# Fitting a nanobody to a helix end and loop of FabZ

An arginine stands near the end of a helix, with a lysine beside it and a loop just beyond. This site belongs to our target, the 3-hydroxyacyl-[acyl-carrier-protein] dehydratase FabZ from Planctomycetaceae. All structures and effects on binding here are computed, not measured, and may be mistaken.

Target sequence: MDQEQIKECIPHRDPFLWIDEVLELSENNIHATTYINPDLPVFQGHYPDFPIMPGVLQIEMALQAGAILISRKHALEADKVPVATRINNVKFKHMVRPGDTANVYVEVTERLKDTFYMTGKIVVDGQTCTRLDFAATATDSPG

Starting nanobody: EVQLVESGGGVVQPGGSLRLSCVASRITYGLPQMAWYRQTPGNQRDWLATISYEGATIYADSVKGRFTVSRDNAKNTVYLQMNSLRPEDTALYYCRDNLRGYWGQGTLVTVSS

Structure prediction before any mutation:
Amino acid sequence: MDQEQIKECIPHRDPFLWIDEVLELSENNIHATTYINPDLPVFQGHYPDFPIMPGVLQIEMALQAGAILISRKHALEADKVPVATRINNVKFKHMVRPGDTANVYVEVTERLKDTFYMTGKIVVDGQTCTRLDFAATATDSPG
Amino acid sequence: EVQLVESGGGVVQPGGSLRLSCVASRITYGLPQMAWYRQTPGNQRDWLATISYEGATIYADSVKGRFTVSRDNAKNTVYLQMNSLRPEDTALYYCRDNLRGYWGQGTLVTVSS
Repeated sequence: MDQEQIKECIPHRDPFLWIDEVLELSENNIHATTYINPDLPVFQGHYPDFPIMPGVLQIEMALQAGAILISRKHALEADKVPVATRINNVKFKHMVRPGDTANVYVEVTERLKDTFYMTGKIVVDGQTCTRLDFAATATDSPG
Repeated sequence: EVQLVESGGGVVQPGGSLRLSCVASRITYGLPQMAWYRQTPGNQRDWLATISYEGATIYADSVKGRFTVSRDNAKNTVYLQMNSLRPEDTALYYCRDNLRGYWGQGTLVTVSS
């Protein structure tokens, strides 16, 4: 699944679309990738002498991968879209740096009506850099 | 900009069947999660069914077991098979692109003896 197909799944667009490609997609699991481009504007300020990918943007990568999974594999009532409602147990174990390819893994562990409970991780070169739990709840789409 | 055109509406007797089609044009990225709605005069549009890109479905209780949604991604088309039709199914039927928020113009279904 390329970026054009990703745009069919979620409303996110440049400069806030953080998923480049989906490599594997099943009912409850997604494996996506994003290239950590050294030219990203965020590195001008985070940090000027020591560019590292902000942890909050790594969280966003997981949220977007989760949204793709839900949109593609799960039917929602009416015109609802998944919106993150809870993020927990975030652990940052290793830095993600310019030039890395981030492997984003998300699993739906449970669905209760309109709410999806998920785990996510960011992996670079076989090492887990970030892991989290999160929940998304289906809510009415704008427009 | 996506354009959605519904077709297949008409007049049918109670207990009959119809198959509605929703054809999309001006598509750049293909059809996302799609839905069917219906509307009677003076009322809000009622959601009937949703189908994901890969064919997962969910139905409103009022139509479950009688209506079946399906899709043909190669033709950018979504279908609504309506069986065991009742007079209360008389309505204007719409398809909707749930990602982009686009609606079709609707197709009229009349169920009367």

Numbering is sequential along each chain, with no antibody scheme, and that arginine is target R72. Every substitution is in the binder, and each candidate is compared with the parent sequence, the best design so far.

## Around the rim of the site

Binder T50 hydrogen-bonds to the backbone of target L76, Y53 rests on target R72, and R96 forms a salt bridge with target D79. What happens with T50I+Y53Q+R96Q?

Result: The candidate ranks lower and is dropped. It has no reliable pose. Losing a hydroxyl, a ring or a charge could each be responsible.

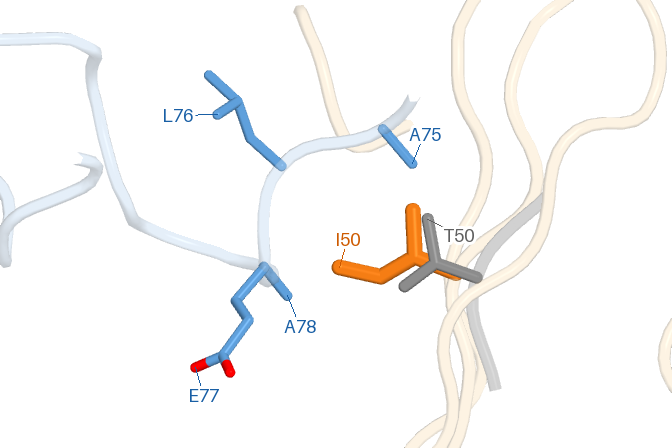
T50I beside target A75 to A78, with the old side chain gray, the new one orange and target residues blue. In every panel, a dashed line is a polar contact in that particular model; some don't hold up in repeat predictions, and the text doesn't count them.

In CDR3, L99 lies against target E8, I10 and P11. How does an aromatic ring, L99F, fare there?

Result: Predicted binding is reduced, so leucine stays. The complex is too uncertain to show why.

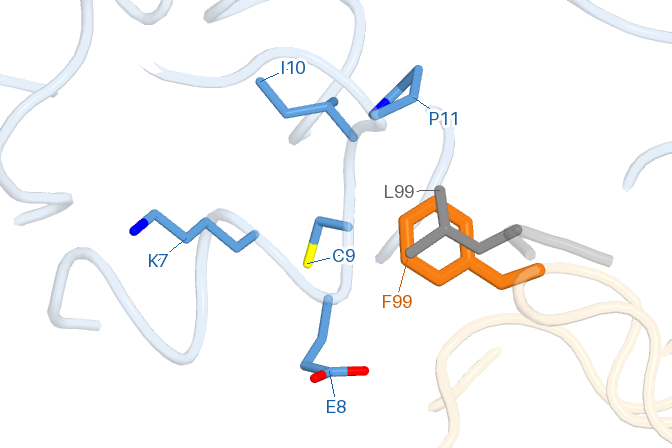
L99F with target K7 to P11.

In CDR1, Y29 covers target E4, K7 and E8, while T57 in CDR2 grazes target A75. What does Y29T+T57V do?

Result: It ranks lower, and the parent sequence stands. With no dependable placement, we cannot tell which substitution is costly.

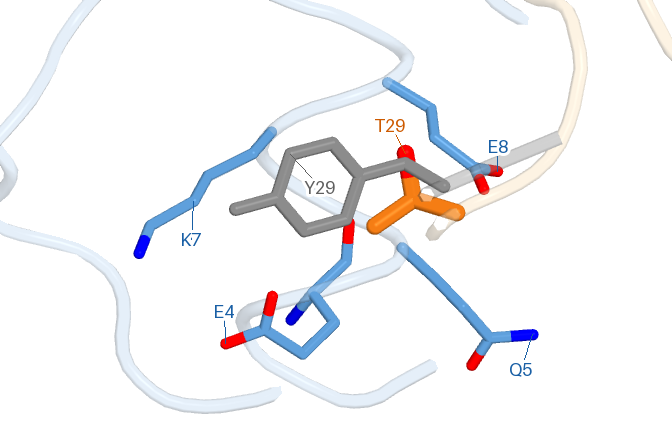
Y29T, overlaid on the parent's pose, with target E4, Q5, K7 and E8.

Take Y29 again, along with binder E54, which forms salt bridges with target R72 and K73, and I58, which touches target A75 and E77. Where does Y29G+E54D+I58L rank?

Result: It ranks higher and becomes the parent sequence. G29 only brushes target E8, but binder P32 now meets E8 and C9, while binder Y37 loses its packing against A78. D54 keeps the salt bridges and adds a backbone-to-backbone hydrogen bond with R72, and L58 also reaches target L76. The shorter acid may draw CDR2 closer, though no single substitution can be credited.

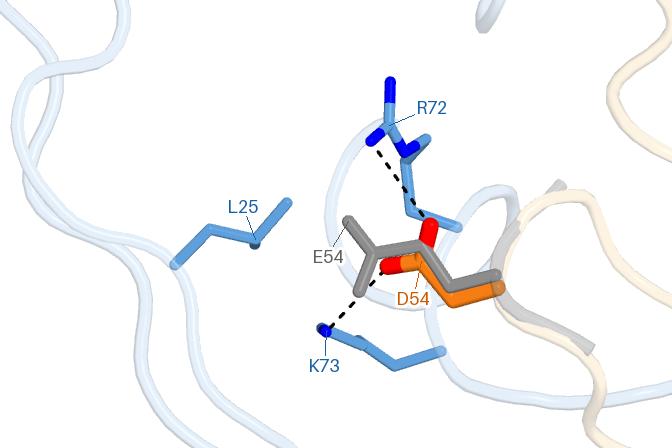
E54D with target L25, R72 and K73.

Binder T50 still bonds to and rests on target L76, and L99 now touches target C9. What do you expect of T50M+L99F?

Result: Predicted binding is sharply reduced, and neither substitution is kept. No trustworthy pose emerges. Both replacements tried at position 50 remove a hydroxyl, which may matter, but neither is tested alone.

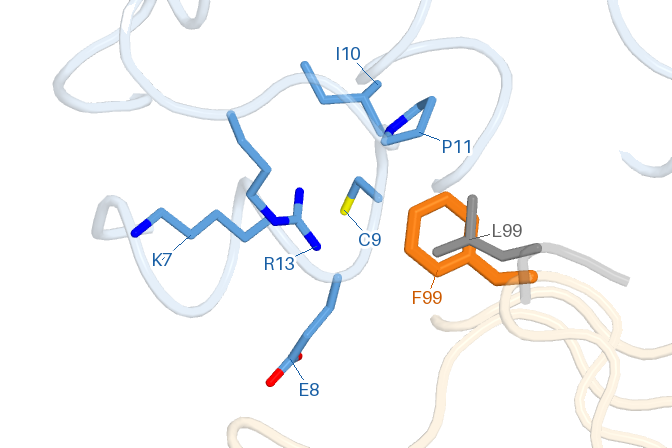
L99F with target K7 to P11 and R13.

## CDR2, CDR1 and the helix ends

Binder S52 hydrogen-bonds to the backbone of target R72, and A56 sits against target H74. What comes of adding a methyl and a hydroxyl through S52T+A56S?

Result: Predicted binding is improved, and both carry forward. T52 keeps the bond while nestling against target R72, H74 and A75. S56 bonds to the backbone of target K73 and A75. Helix ends and loops often leave backbone groups unpaired, so small hydroxyl side chains plausibly suit this stretch.

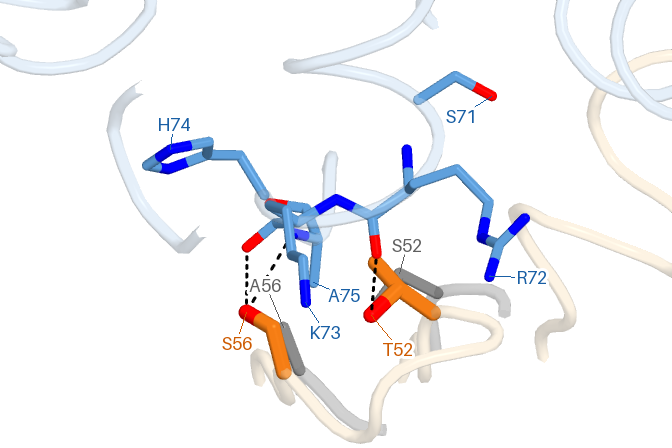
S52T+A56S with target S71 to A75.

Binder T28 hydrogen-bonds to target E8. Does removing its methyl, T28S, matter?

Result: Predicted binding is essentially unchanged, and threonine stays. Serine makes the same bond, suggesting that the methyl contributes little.

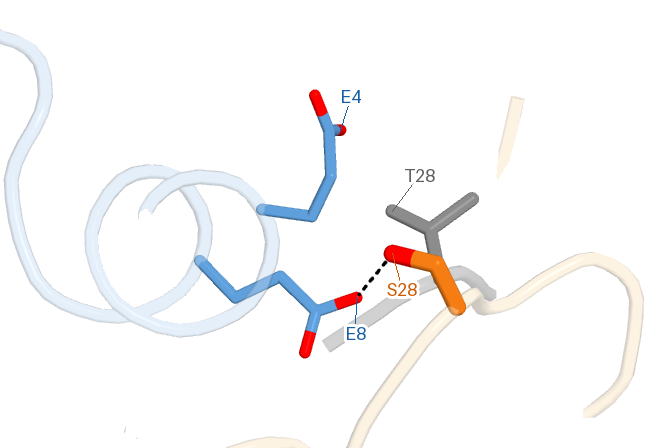
T28S with target E4 and E8.

Binder Q33 bonds to the target backbone at S71, H74 and L76, as S56 does at K73 and A75. How does Q33F+S56D compare?

Result: This pair ranks far lower and is discarded. Its pose is unresolved, leaving chemistry as our guide. Phenylalanine is bulky, and neither its side chain nor a charged aspartate's can donate a hydrogen bond to a backbone carbonyl, so either could be at fault.

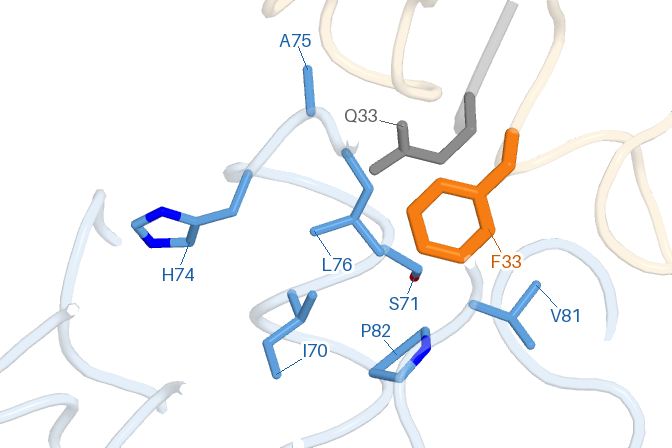
Q33F with target I70, S71, H74, A75 and L76.

Binder D54 pairs with the positive charges of target R72 and K73, next to those S56 bonds. What if both revert, as D54E+S56A?

Result: The reversion ranks lower and is set aside. E54 retains the salt bridges, but A56 merely skims target K73 and A75, and binder P32 leaves target C9. The missing serine hydroxyl is the likelier cause, though this candidate does not isolate it.

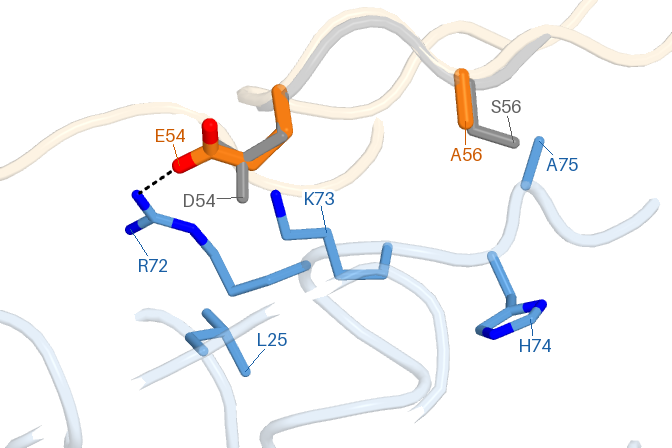
D54E+S56A with target L25 and R72 to A75.

Binder G30 has only faint contact with target E8. What does G30S change?

Result: Predicted binding is improved, and S30 joins the parent sequence. It hydrogen-bonds to E8 through both backbone and side chain, and binder P32 gains contact with target R72. A hydroxyl is a natural partner for a carboxylate, which probably explains the gain.

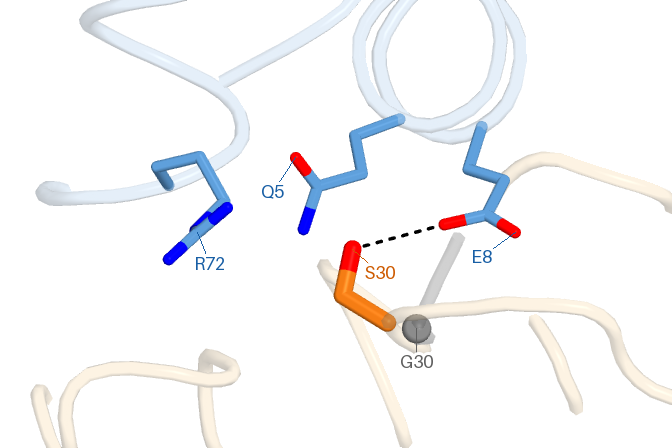
G30S with target Q5, E8 and R72.

Return to binder Q33 and its bonds to the backbone of target S71, H74 and L76. What follows from shortening the amide side chain, Q33N?

Result: The candidate ranks higher and is adopted. N33 keeps only the bond to S71. Binder D54, S56 and L99 gain packing against target R72, K73 and E8, respectively, while binder P32 loses C9 and R72, and T52 loses H74. These mixed changes do not clearly explain the gain.

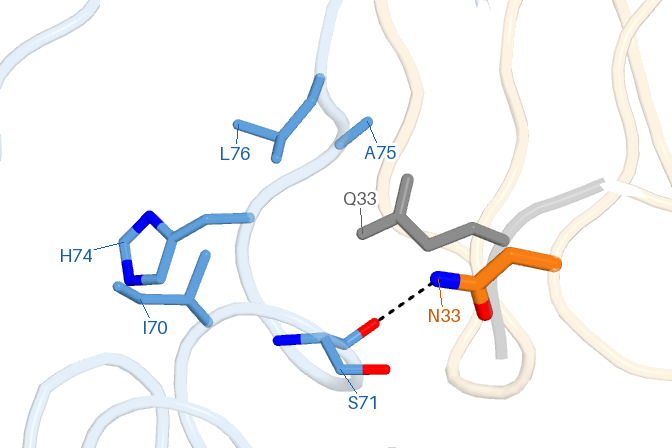
Q33N with target I70, S71, H74, A75 and L76.

## The arginine and the patch facing CDR3

Binder Y53 leans on target R72, and L99 now lies against target E8. What is your guess for Y53M+L99F?

Result: Predicted binding is improved, and both enter the parent sequence. M53 still contacts R72, and F99 spreads across target K7, E8, C9, I10 and P11. Binder R96 loses its packing against target D79 but keeps the salt bridge. The ring's broad coverage looks useful, yet L99F ranks lower alone in the starting design and far lower alongside T50M. Intervening substitutions may have positioned CDR3 to accept it, or M53 may supply the gain.

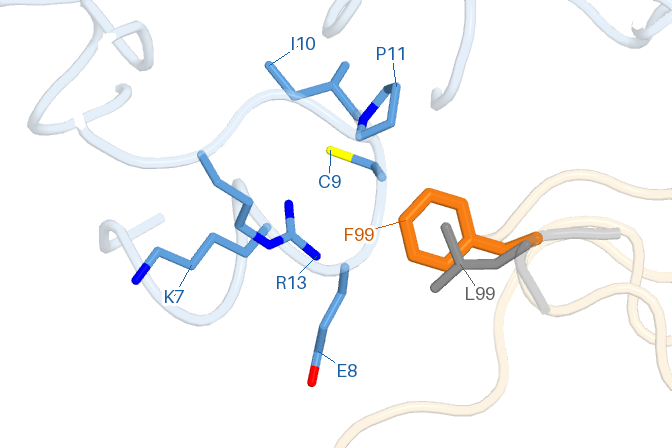
L99F with target K7 to P11 and R13.

## CDR2 along the target loop

Binder N33 bonds to the backbone of target S71, T52 bonds to that of R72 and touches R72 and A75, and L58 lies along target A75 to E77. How does N33Q+T52S+L58K fare?

Result: It ranks far lower and is not kept. Q33 regains its earlier bonds, and S52 keeps its bond but loses packing against R72. K58 gives up A75 and L76 and forms a salt bridge with target D114, close to the positive target R111. Repulsion and lost packing may both contribute, and the candidate also undoes the favorable Q33N.

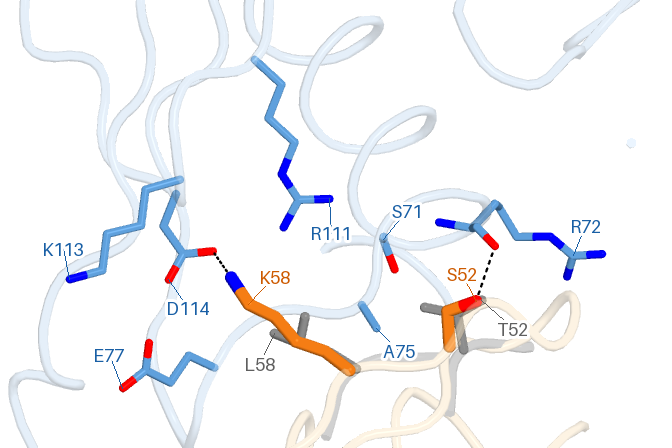
L58K+T52S with target R72, A75, E77, R111 and D114.

Consider T52 alone, with its bond to the R72 backbone and its packing against R72 and A75. What does the larger, nonpolar T52L do?

Result: Predicted binding is greatly reduced, so threonine remains. The binder cannot be placed with confidence, and either added bulk or the missing hydroxyl could be the cause.

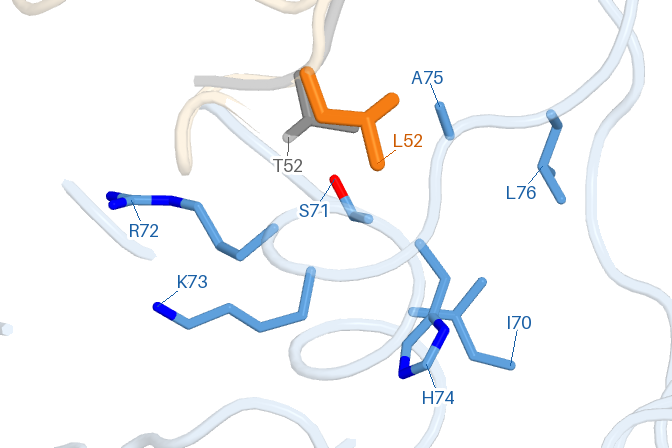
T52L, overlaid on the parent's pose, with target I70 to L76.

Valine has nearly threonine's shape, with a methyl replacing the hydroxyl. Facing the same R72 and A75, how does T52V rank?

Result: It ranks far lower, and T52 stays. V52 touches A75 but loses both the bond and the packing at R72. Binder N33 loses its bond to target S71, and S56 and F99 lose packing against target K73 and C9, respectively. Since size hardly changes, the hydroxyl appears decisive.

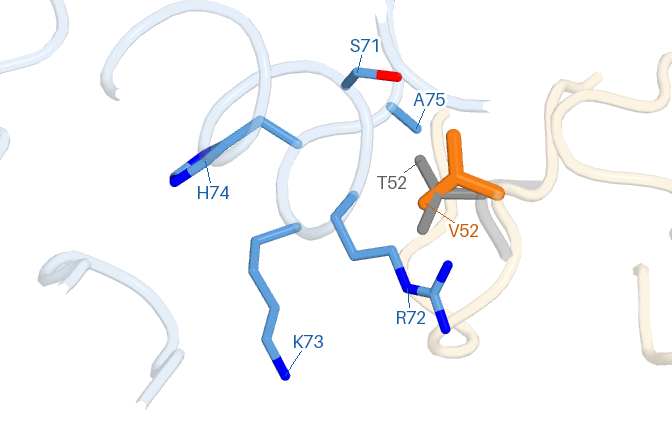
T52V with target S71 to A75.

## The whole interface

The best design carries Y29G+G30S+Q33N+S52T+Y53M+E54D+A56S+I58L+L99F. It ranks far higher than the start, and its interface is confidently predicted.

Final sequence: EVQLVESGGGVVQPGGSLRLSCVASRITGSLPNMAWYRQTPGNQRDWLATITMDGSTLYADSVKGRFTVSRDNAKNTVYLQMNSLRPEDTALYYCRDNFRGYWGQGTLVTVSS

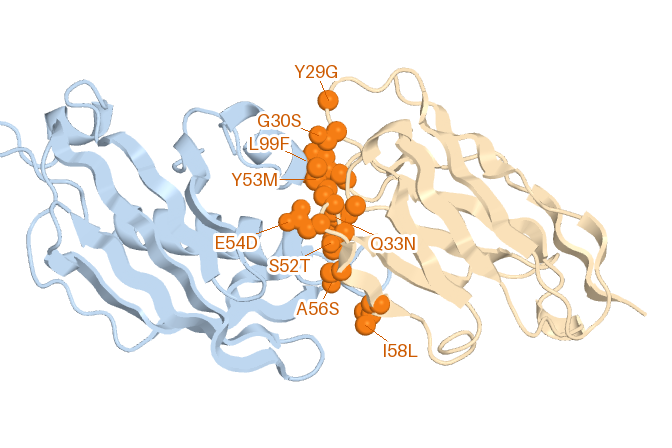
The final complex, with the target pale blue, the binder pale orange and side chains that differ from the start as orange spheres.

What does this target want? The predictions favor compact polar side chains that bond to its backbone from S71 to L76: binder N33, T50, T52 and S56, with the clearest evidence for asparagine at 33 and a hydroxyl at 52. The favored design also sets an acid at 54 against target R72 and K73, leucine at 58 along A75 to E77, and serine at 30 against E8. It retains binder Y37, W47, R96 and N98 around target E77 to D79. Phenylalanine at 99 covers target K7 to P11, but is favored only in the later background with M53.

The predictions argue against nonpolar replacements at 52. More tentatively, because these come only in combinations, they disfavor losing the hydroxyl at 50 or 56, an aromatic ring at 33, and a positive charge at 58 near target R111.